A binder at this site on the YtkA-like domain-containing protein from Actinomycetes had to satisfy charged and nonpolar groups lying side by side. Covering charges strips away water, a cost that new polar partners must repay. All structures and binding outcomes here are computational predictions, not measurements, and would need experimental confirmation.

Target sequence: MKVAGTRYTVTVLPADPVEVWVTSGRVEAVTLAAVMPSMGHARPPVGTVQADVGRFVAEEDMFAMDGVWELSITLSGAQGREVITFSAVIST

Starting nanobody (VHH) sequence, numbered sequentially: QVQLQESGGGLVQAGGSLRLSCAVSGITVSKSRMYWYRQAPGKQRELVAIILSNGETIYADSAKGRFTISRDNTKNTVYLQMDNLKPEDTAVYYCNALYKYGSYWGQGTQVTVSS

Here is the predicted structure of the unmutated complex.
């Protein structure tokens, strides 16, 4: 799933563990957040590990159930900090 | 102990086909996210294909239409069928597994495509 902000473009794999592939821009750190709008709860942000150049993998599961989730990706890098937010349908 | 062992590499003429295998022990392929990567001399390692635990597949643009990732869960083995091979496909091919947040790599198998 490709999503773009003003500074960074990423491909996101929205399944546990969530992966973020940075396709535009140089990124040093990625933090993930998710909320299920129907439940109204945001979980604490999840850190990532850079498993390969530009490939960031979540350190813990993010999705407790199937449904529509709103994901937020916080990217920090040479071009500054940006948050990209989008909705995804999650099935386990 | 987790072990990934690639096989099936070799020398092939352009336009030919190869099937790579990755035999896995210590973790369950059907519960893992499985990857094929490749690395040509002097280049960064690059993604080729992914098979998710639910069986969905994702391909890099360079592999679409020519390569097929698959698995046999009863043999705990992942495959990469490579068709219409080109000299630029020459690389060491690596199997990678992501299981429960652990990442495991095989030692690689050499694929050489001659013109």
């Amino acid at each position: 799933m490709k999503v773009a902000g003003t500074r960074y473009t990423v491909t996101v794999l929205p399944a546990d563990p969530v992966e973020v592939w940075v396709t535009s821009g140089r990124v040093e750190a990625v933090t993930l957040a998710a909320v299920m709008p129907s439940m109204g709860h945001a979980r604490p942000p999840v850190g990532t590990v850079q498993a390969d150049v530009g490939r960031f993998v979540a350190e813990e599961d993010m999705f407790a159930m199937d449904g529509v989730w709103e994901l937020s990706i916080t990217l920090s890098g040479a071009q500054g900090r940006e948050v990209i937010t989008f909705s995804a349908v999650i099935s386990t | 102990q987790v072990q990934l062992q690639e096989s099936g590499g070799g020398l092939v003429q352009a336009g030919g086909s190869l099937r790579l295998s990755c035999a896995v022990s210590g973790i369950t392929v059907s519960k893992s996210r499985m990857y094929w990567y490749r690395q040509a001399p002097g280049k960064q390692r690059e993604l080729v294909a992914i098979i998710l635990s639910n069986g969905e597949t994702i391909y890099a643009d360079s592999a679409k239409g020519r390569f097929t990732i698959s698995r046999d869960n009863t043999k705990n083995t992942v495959y990469l069928q490579m068709d219409n091979l080109k000299p630029e496909d020459t690389a060491v091919y690596y199997c990678n597994a992501l299981y429960k947040y652990g990442s495991y790599w095989g030692q690689g198998t050499q694929v050489t495509v001659s013109s």

The target's strands presented Leu13, Trp21 and Val57 among Glu19, Asp52 and Arg55, while its loops added Pro17 and an acidic run from Glu59 to Asp61. The starting binder met this surface with Arg33 and Tyr35 in CDR1, framework Arg45, Leu52 in CDR2 and Tyr101 in CDR3.

## Round 1

When introduced into this binder, Leu52 to Ala and Asn96 to Asp impaired predicted binding. Leu52 had rested against target Leu13, and Asn96 in CDR3 had grazed target Arg55. Alanine may have been too short to cover Leu13, but the variant could not be placed reliably.

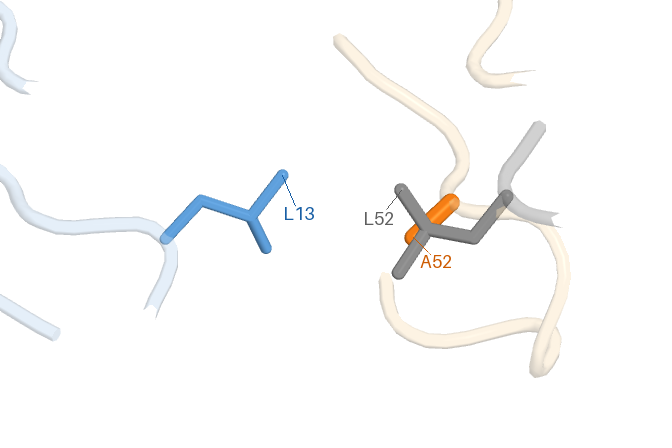
Leu52 to Ala near target Leu13, with the old side chain gray, the new one orange and target residues blue. Each close-up shows one of several predicted models, with close polar atoms joined by dashes; the discussion ignores those that don't recur across predictions.

## Round 2

With Ile50 to Val and Leu98 to Phe, the binder was predicted to grip worse. Ile50 in CDR2 had brushed target Trp21, while Leu98 in CDR3 had skimmed target Pro17, Glu19 and Val57. No dependable pose emerged, and these light contacts did not explain the loss.

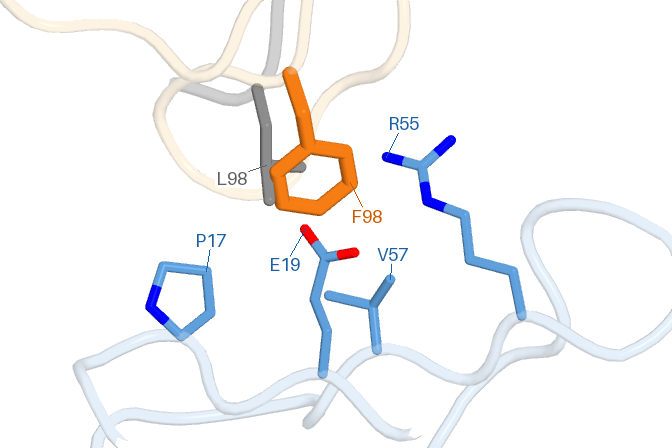
Leu98 to Phe beside target Pro17, Glu19, Arg55 and Val57.

## Round 3

In this model, Tyr35 to Lys and Leu52 to Phe left the binder worse at binding, with no settled pose. Tyr35 had packed against and hydrogen-bonded to both Glu19 and Arg55 of the target. Lysine could pair with the glutamate but would probably repel the arginine.

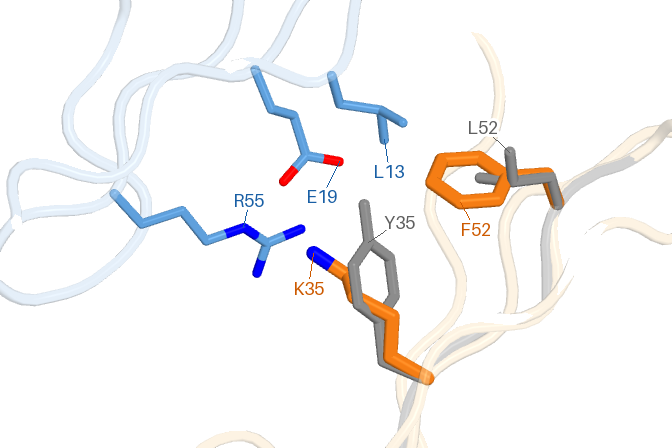
Tyr35 to Lys and Leu52 to Phe, overlaid on the earlier pose, with target Leu13, Glu19 and Arg55.

## Round 4

With Tyr35 to Phe and Leu52 to Phe in place, computed binding fell and the pose became uncertain. Phe35 kept the ring but lacked the hydroxyl for bonding to target Glu19 and Arg55. Extra bulk beside target Leu13 may also have contributed.

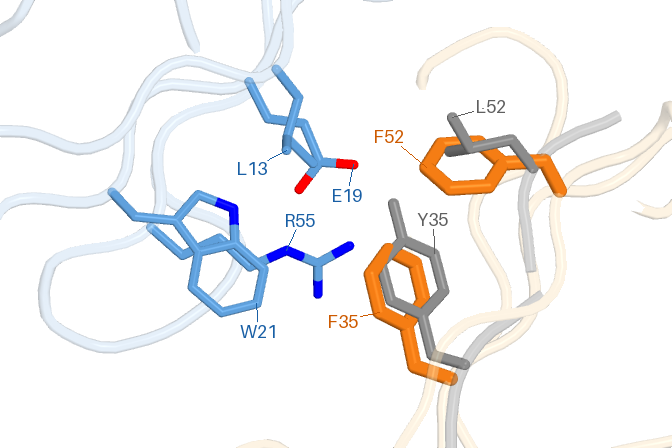
Tyr35 to Phe and Leu52 to Phe with target Leu13, Glu19, Trp21 and Arg55.

## Round 5

Predicted affinity after Leu98 to Met and Tyr101 to Asp was reduced. Tyr101 had lain against target Pro17 and Glu59 and hydrogen-bonded to Asp61. Although no reliable pose showed it, a short carboxylate would plausibly lose that packing and be repelled by the acidic loop.

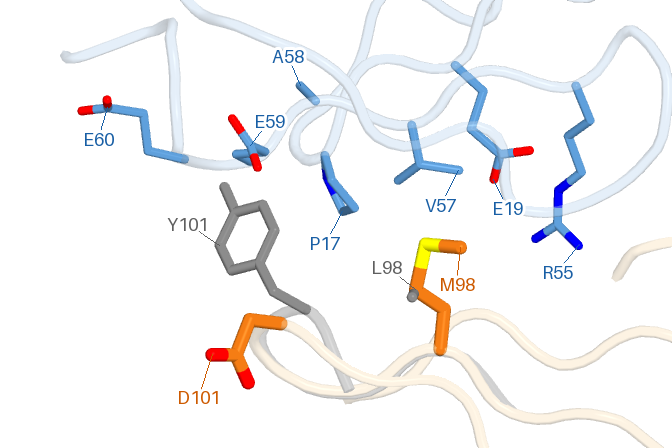
Tyr101 to Asp and Leu98 to Met, overlaid on the earlier pose, with target Pro17, Glu19, Val57 and Glu59.

## Round 6

Introducing Tyr35 to Glu and Ile58 to Val severely impaired modelled binding, leaving no trustworthy pose. Ile58 in CDR2 had only grazed target Leu13. The likelier cause was the exchange of a well-engaged tyrosine for a negative charge beside target Glu19.

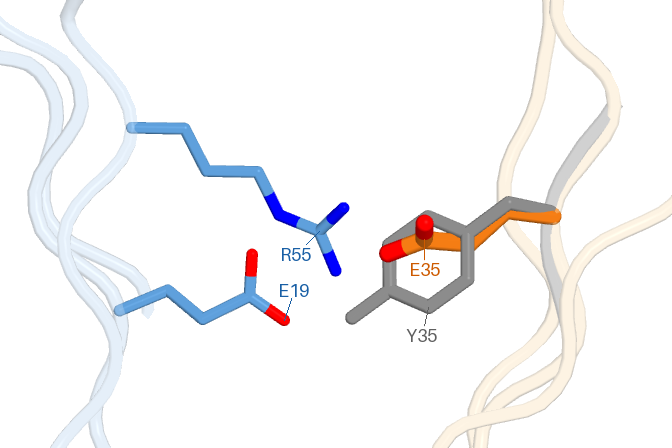
Tyr35 to Glu, overlaid on the earlier pose, with target Glu19 and Arg55.

## Round 7

With Glu56 to Gly and Tyr101 to His, the predicted grip was about the same. Binder position 56 in CDR2 made no lasting contact in either form. His101 kept the packing against target Pro17 and the hydrogen bond to Asp61 but lost Glu59, while binder Tyr37 gained contact with target Trp21. The starting design remained the current lead.

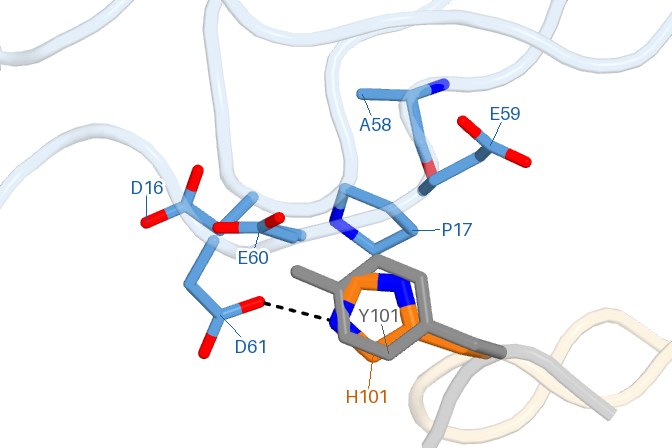
Tyr101 to His with target Pro17, Glu59 and Asp61.

## Round 8

In this model, Ile50 to Phe and Tyr101 to His left the binder better at binding, and both were carried forward. His101 lay against target Pro17 and Glu59 through Asp61, hydrogen-bonding to Asp61 and to the backbone of Ala58 and Asp61. Phe50 brushed target Leu13 instead of Trp21, and binder Tyr35 lost its packing against target Glu19. Since histidine had brought no gain in round 7, Phe50 may have helped seat the binder, though its own contact was slight.

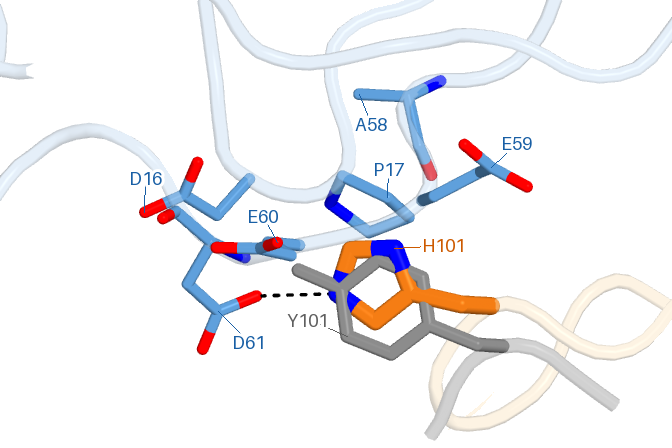
Tyr101 to His with target Pro17 and Ala58 through Asp61.

## Round 9

With His101 to Tyr and Ser103 to Thr in place, computed binding rose, giving a new current lead. The restored tyrosine covered target Pro17 and Ala58 through Glu60, keeping the bonds to Asp61 but not to Ala58. Binder position 103 in CDR3 still only grazed target Ala51.

Elsewhere, binder Phe50 settled against target Trp21, binder Tyr37 switched its hydrogen bond from target Arg55 to Trp21, and binder Tyr35 regained its packing against target Glu19. The gain may have reflected a better fit across the whole face.

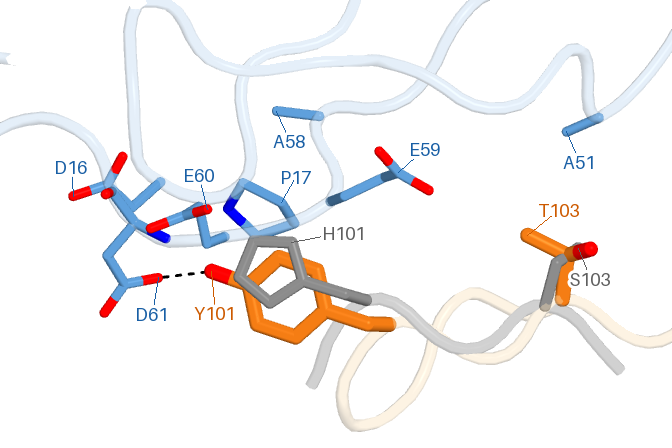
His101 to Tyr and Ser103 to Thr with target Pro17, Ala51 and Ala58 through Asp61.

## Round 10

Expected affinity after Tyr35 to Phe and Leu98 to Ile was greatly reduced, and the pose was unresolved. In the current lead, Leu98 sat against target Pro17, Glu19 and Val57. Isoleucine, which branches nearer the backbone, may have fitted poorly there, while Phe35 could not supply tyrosine's hydrogen bonds.

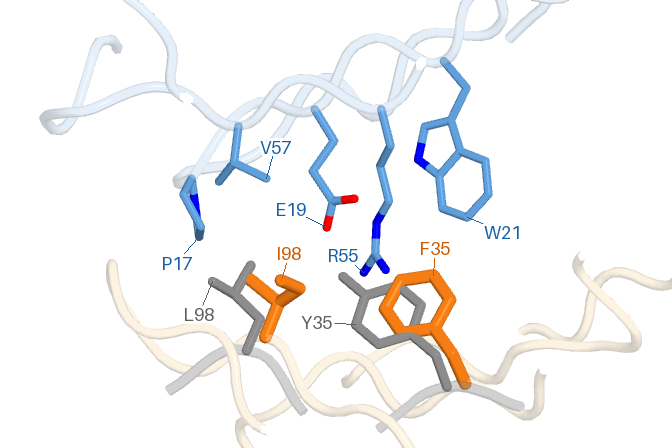
Tyr35 to Phe and Leu98 to Ile with target Pro17, Glu19, Trp21, Arg55 and Val57.

## Round 11

When introduced together, Leu98 to Arg and Thr103 to Met sharply impaired predicted binding, with no credible pose. Thr103 had hardly reached target Ala51. A long, charged arginine probably suited the nonpolar target Pro17 and Val57 poorly, despite Glu19 nearby.

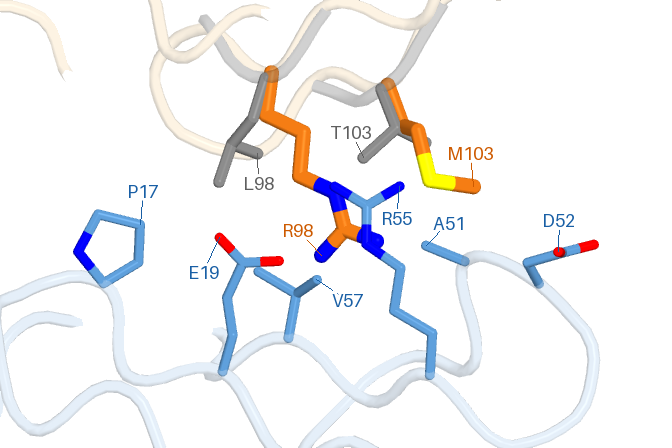
Leu98 to Arg and Thr103 to Met, overlaid on the earlier pose, with target Pro17, Glu19, Ala51 and Val57.

## Round 12

With Arg33 to Gln and Leu98 to Ala, the binder was predicted to grip far worse and had no clear pose. Arg33 had formed a salt bridge with target Glu19 and hydrogen bonds to the backbone of Ala15, Asp16 and Pro17. Neutral glutamine could not form that bridge, and alanine presumably left a gap beside target Val57.

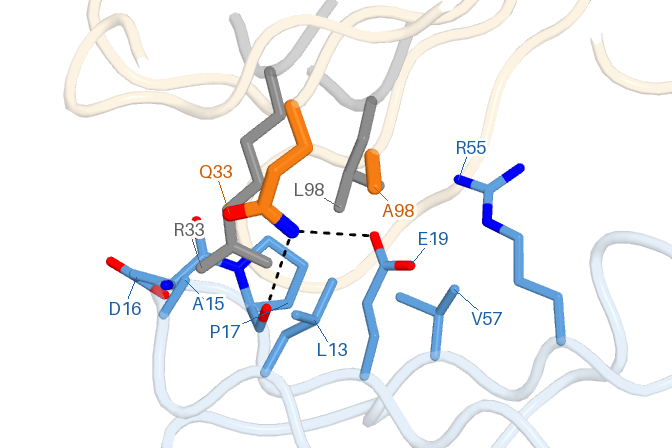
Arg33 to Gln and Leu98 to Ala with target Ala15 through Pro17, Glu19 and Val57.

## Round 13

In this model, Tyr35 to His and Tyr101 to Leu left the binder much worse at binding, and its placement doubtful. The shorter histidine may have failed to span target Glu19 and Arg55, and leucine's side chain offered no hydrogen bond to target Asp61.

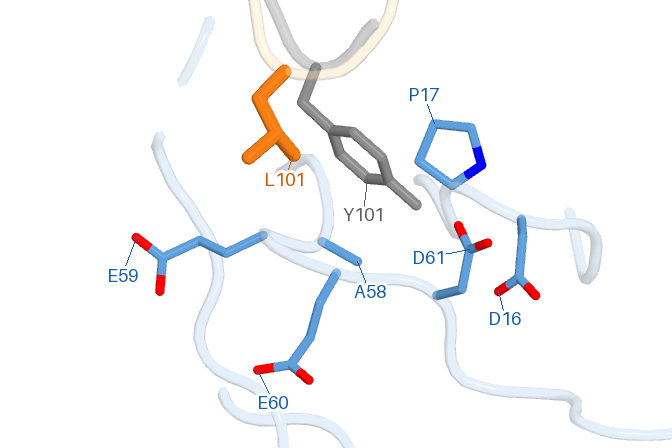
Tyr101 to Leu, overlaid on the earlier pose, with target Pro17 and Ala58 through Asp61.

## Round 14

With Arg33 to His and Phe50 to Trp in place, computed binding fell steeply. Histidine, shorter and mostly uncharged, was unlikely to preserve the salt bridge to target Glu19. Tryptophan may have crowded target Trp21, where Phe50 had rested, but no firm pose was available to check.

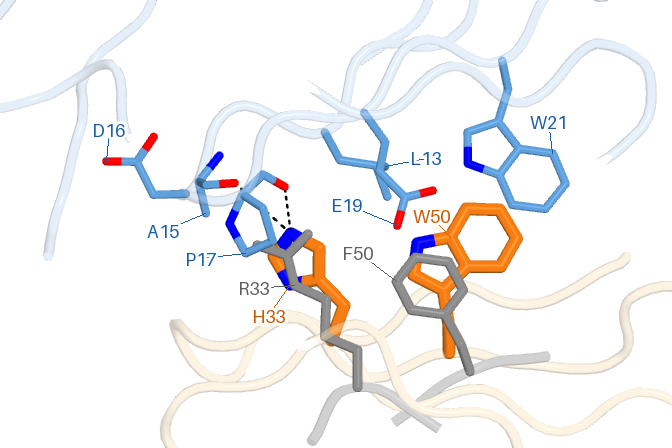
Arg33 to His and Phe50 to Trp with target Leu13, Pro17, Glu19 and Trp21.

## Round 15

Predicted affinity after Tyr35 to Lys and Asn96 to Gln was greatly reduced. Both original residues had hydrogen-bonded to target Arg55. The binder adopted a different pose, in which Lys35 formed a salt bridge with target Glu59 and Gln96 had no stable partner. The new ion pair apparently could not replace the old network.

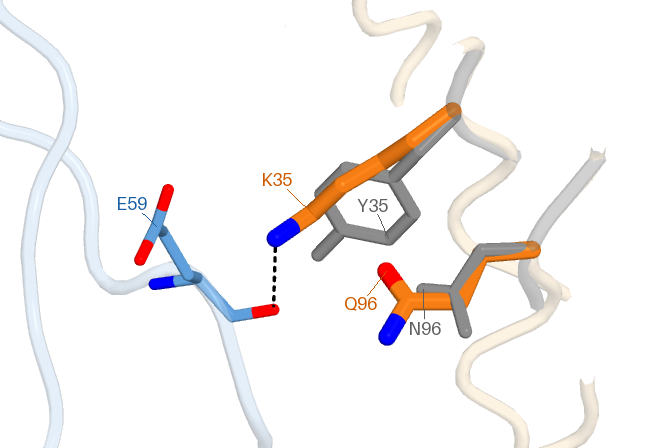
Tyr35 to Lys and Asn96 to Gln with target Glu59, the old binder overlaid on the new pose.

## Round 16

Introducing Leu52 to Asp and Thr103 to Asp improved predicted binding, and this variant became the current lead. Binder position 103 exchanged a glancing contact with target Ala51 for a salt bridge to Arg55, whereas binder position 52 let go of target Leu13. The bridge was the likeliest source of the gain, although neither change was tested alone.

Binder Tyr37 and Ile58 also gained packing against target Asp52 and Trp21, respectively, and binder Tyr101 bonded to the backbone of target Glu60. In return, binder Arg33 lost its bond to target Asp16, and binder Tyr35 its packing against target Glu19 and Trp21.

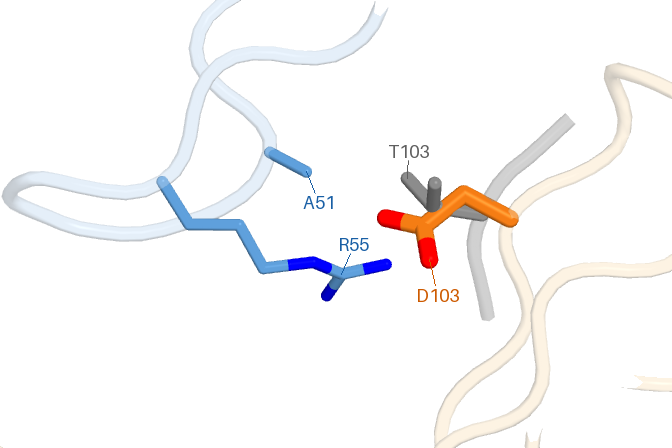
Thr103 to Asp with target Ala51 and Arg55.

## Round 17

With Arg33 to Met and Phe50 to Leu, the modelled grip was far worse and the pose indeterminate. Methionine offered length without the charge or hydrogen-bond donors for target Glu19 and the adjoining backbone. Leucine probably covered target Leu13 and Trp21 less fully than the ring had.

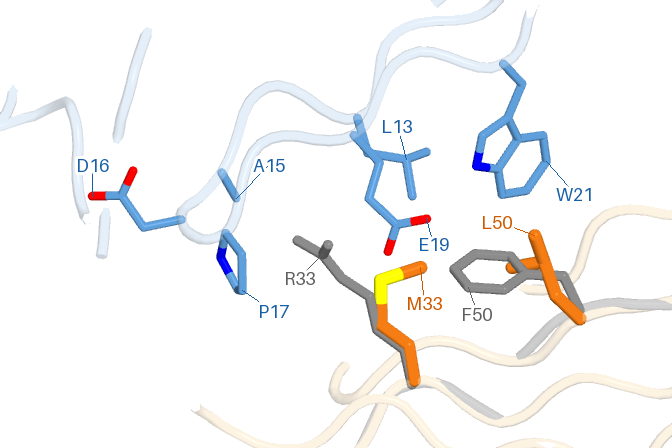
Arg33 to Met and Phe50 to Leu, overlaid on the earlier pose, with target Leu13, Pro17, Glu19 and Trp21.

## Round 18

In this model, Leu98 to Tyr and Asp103 to Ile left the binder no better or worse, so the current lead stood. Tyr98 pressed against target Pro17 and Val57, which leucine had by then only skimmed, and Ile103 traded the bridge to target Arg55 for packing against Ala51. Binder Tyr101 lost its packing against target Pro17 and Glu59 and its bond to Glu60. New nonpolar contact seemingly offset these losses.

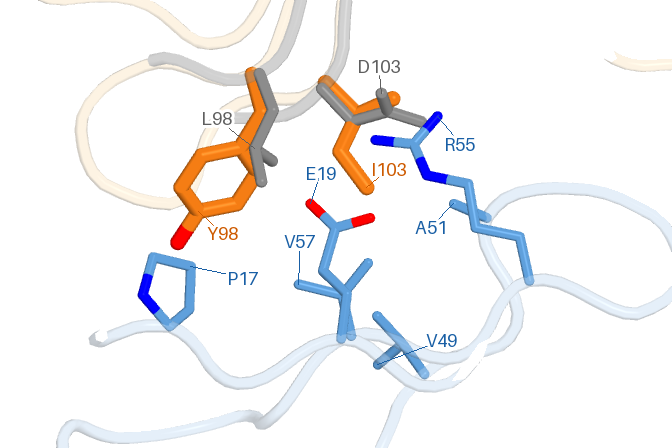
Leu98 to Tyr and Asp103 to Ile with target Pro17, Ala51, Arg55 and Val57.

## Round 19

With Arg33 to Gln and Lys100 to Met in place, computed binding fell sharply, and no convincing pose remained. Lys100 in CDR3 had merely brushed target Pro17, so losing the arginine's bonds to target Glu19 and the loop backbone was the more probable cause.

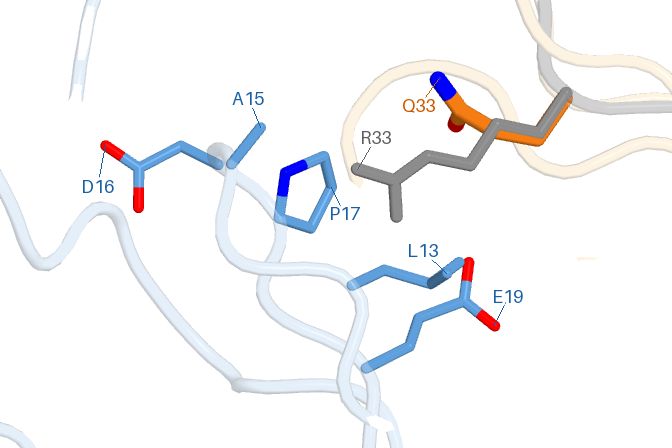
Arg33 to Gln, overlaid on the earlier pose, with target Leu13, Ala15 through Pro17, and Glu19.

## What the predictions favored

The best design came from round 16 and differed from the start by Ile50 to Phe, Leu52 to Asp and Ser103 to Asp. It was predicted to bind far better than the start, with moderate confidence in its interface.

Final sequence: QVQLQESGGGLVQAGGSLRLSCAVSGITVSKSRMYWYRQAPGKQRELVAFIDSNGETIYADSAKGRFTISRDNTKNTVYLQMDNLKPEDTAVYYCNALYKYGDYWGQGTQVTVSS

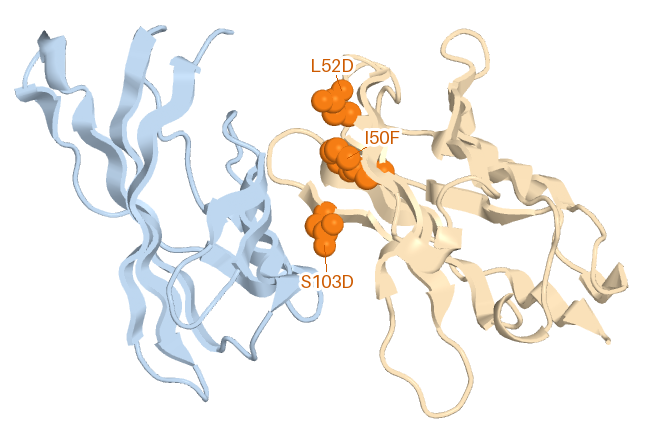
The final complex, with the target pale blue, the binder pale orange and side chains that differ from the start as orange spheres.

The predictions favored a binder with arginine at 33 to engage target Glu19 and the neighboring backbone, and tyrosine at 35 to hydrogen-bond to target Glu19 and Arg55. Every variant replacing either fared worse, though always alongside a second change. Binder position 101 suited a hydrogen-bonding ring, tyrosine or histidine, against target Pro17 and Asp61.

Around these anchors, the models favored phenylalanine at 50 over target Leu13 and Trp21, asparagine at 96 and aspartate at 103 facing target Arg55, and leucine at 98; Tyr98 with Ile103 served about equally. Framework Tyr37, Arg45 and Trp105 engaged target Asp52. The predictions argued against a charge at binder position 35, arginine or alanine at 98, and an acidic or purely aliphatic side chain at 101.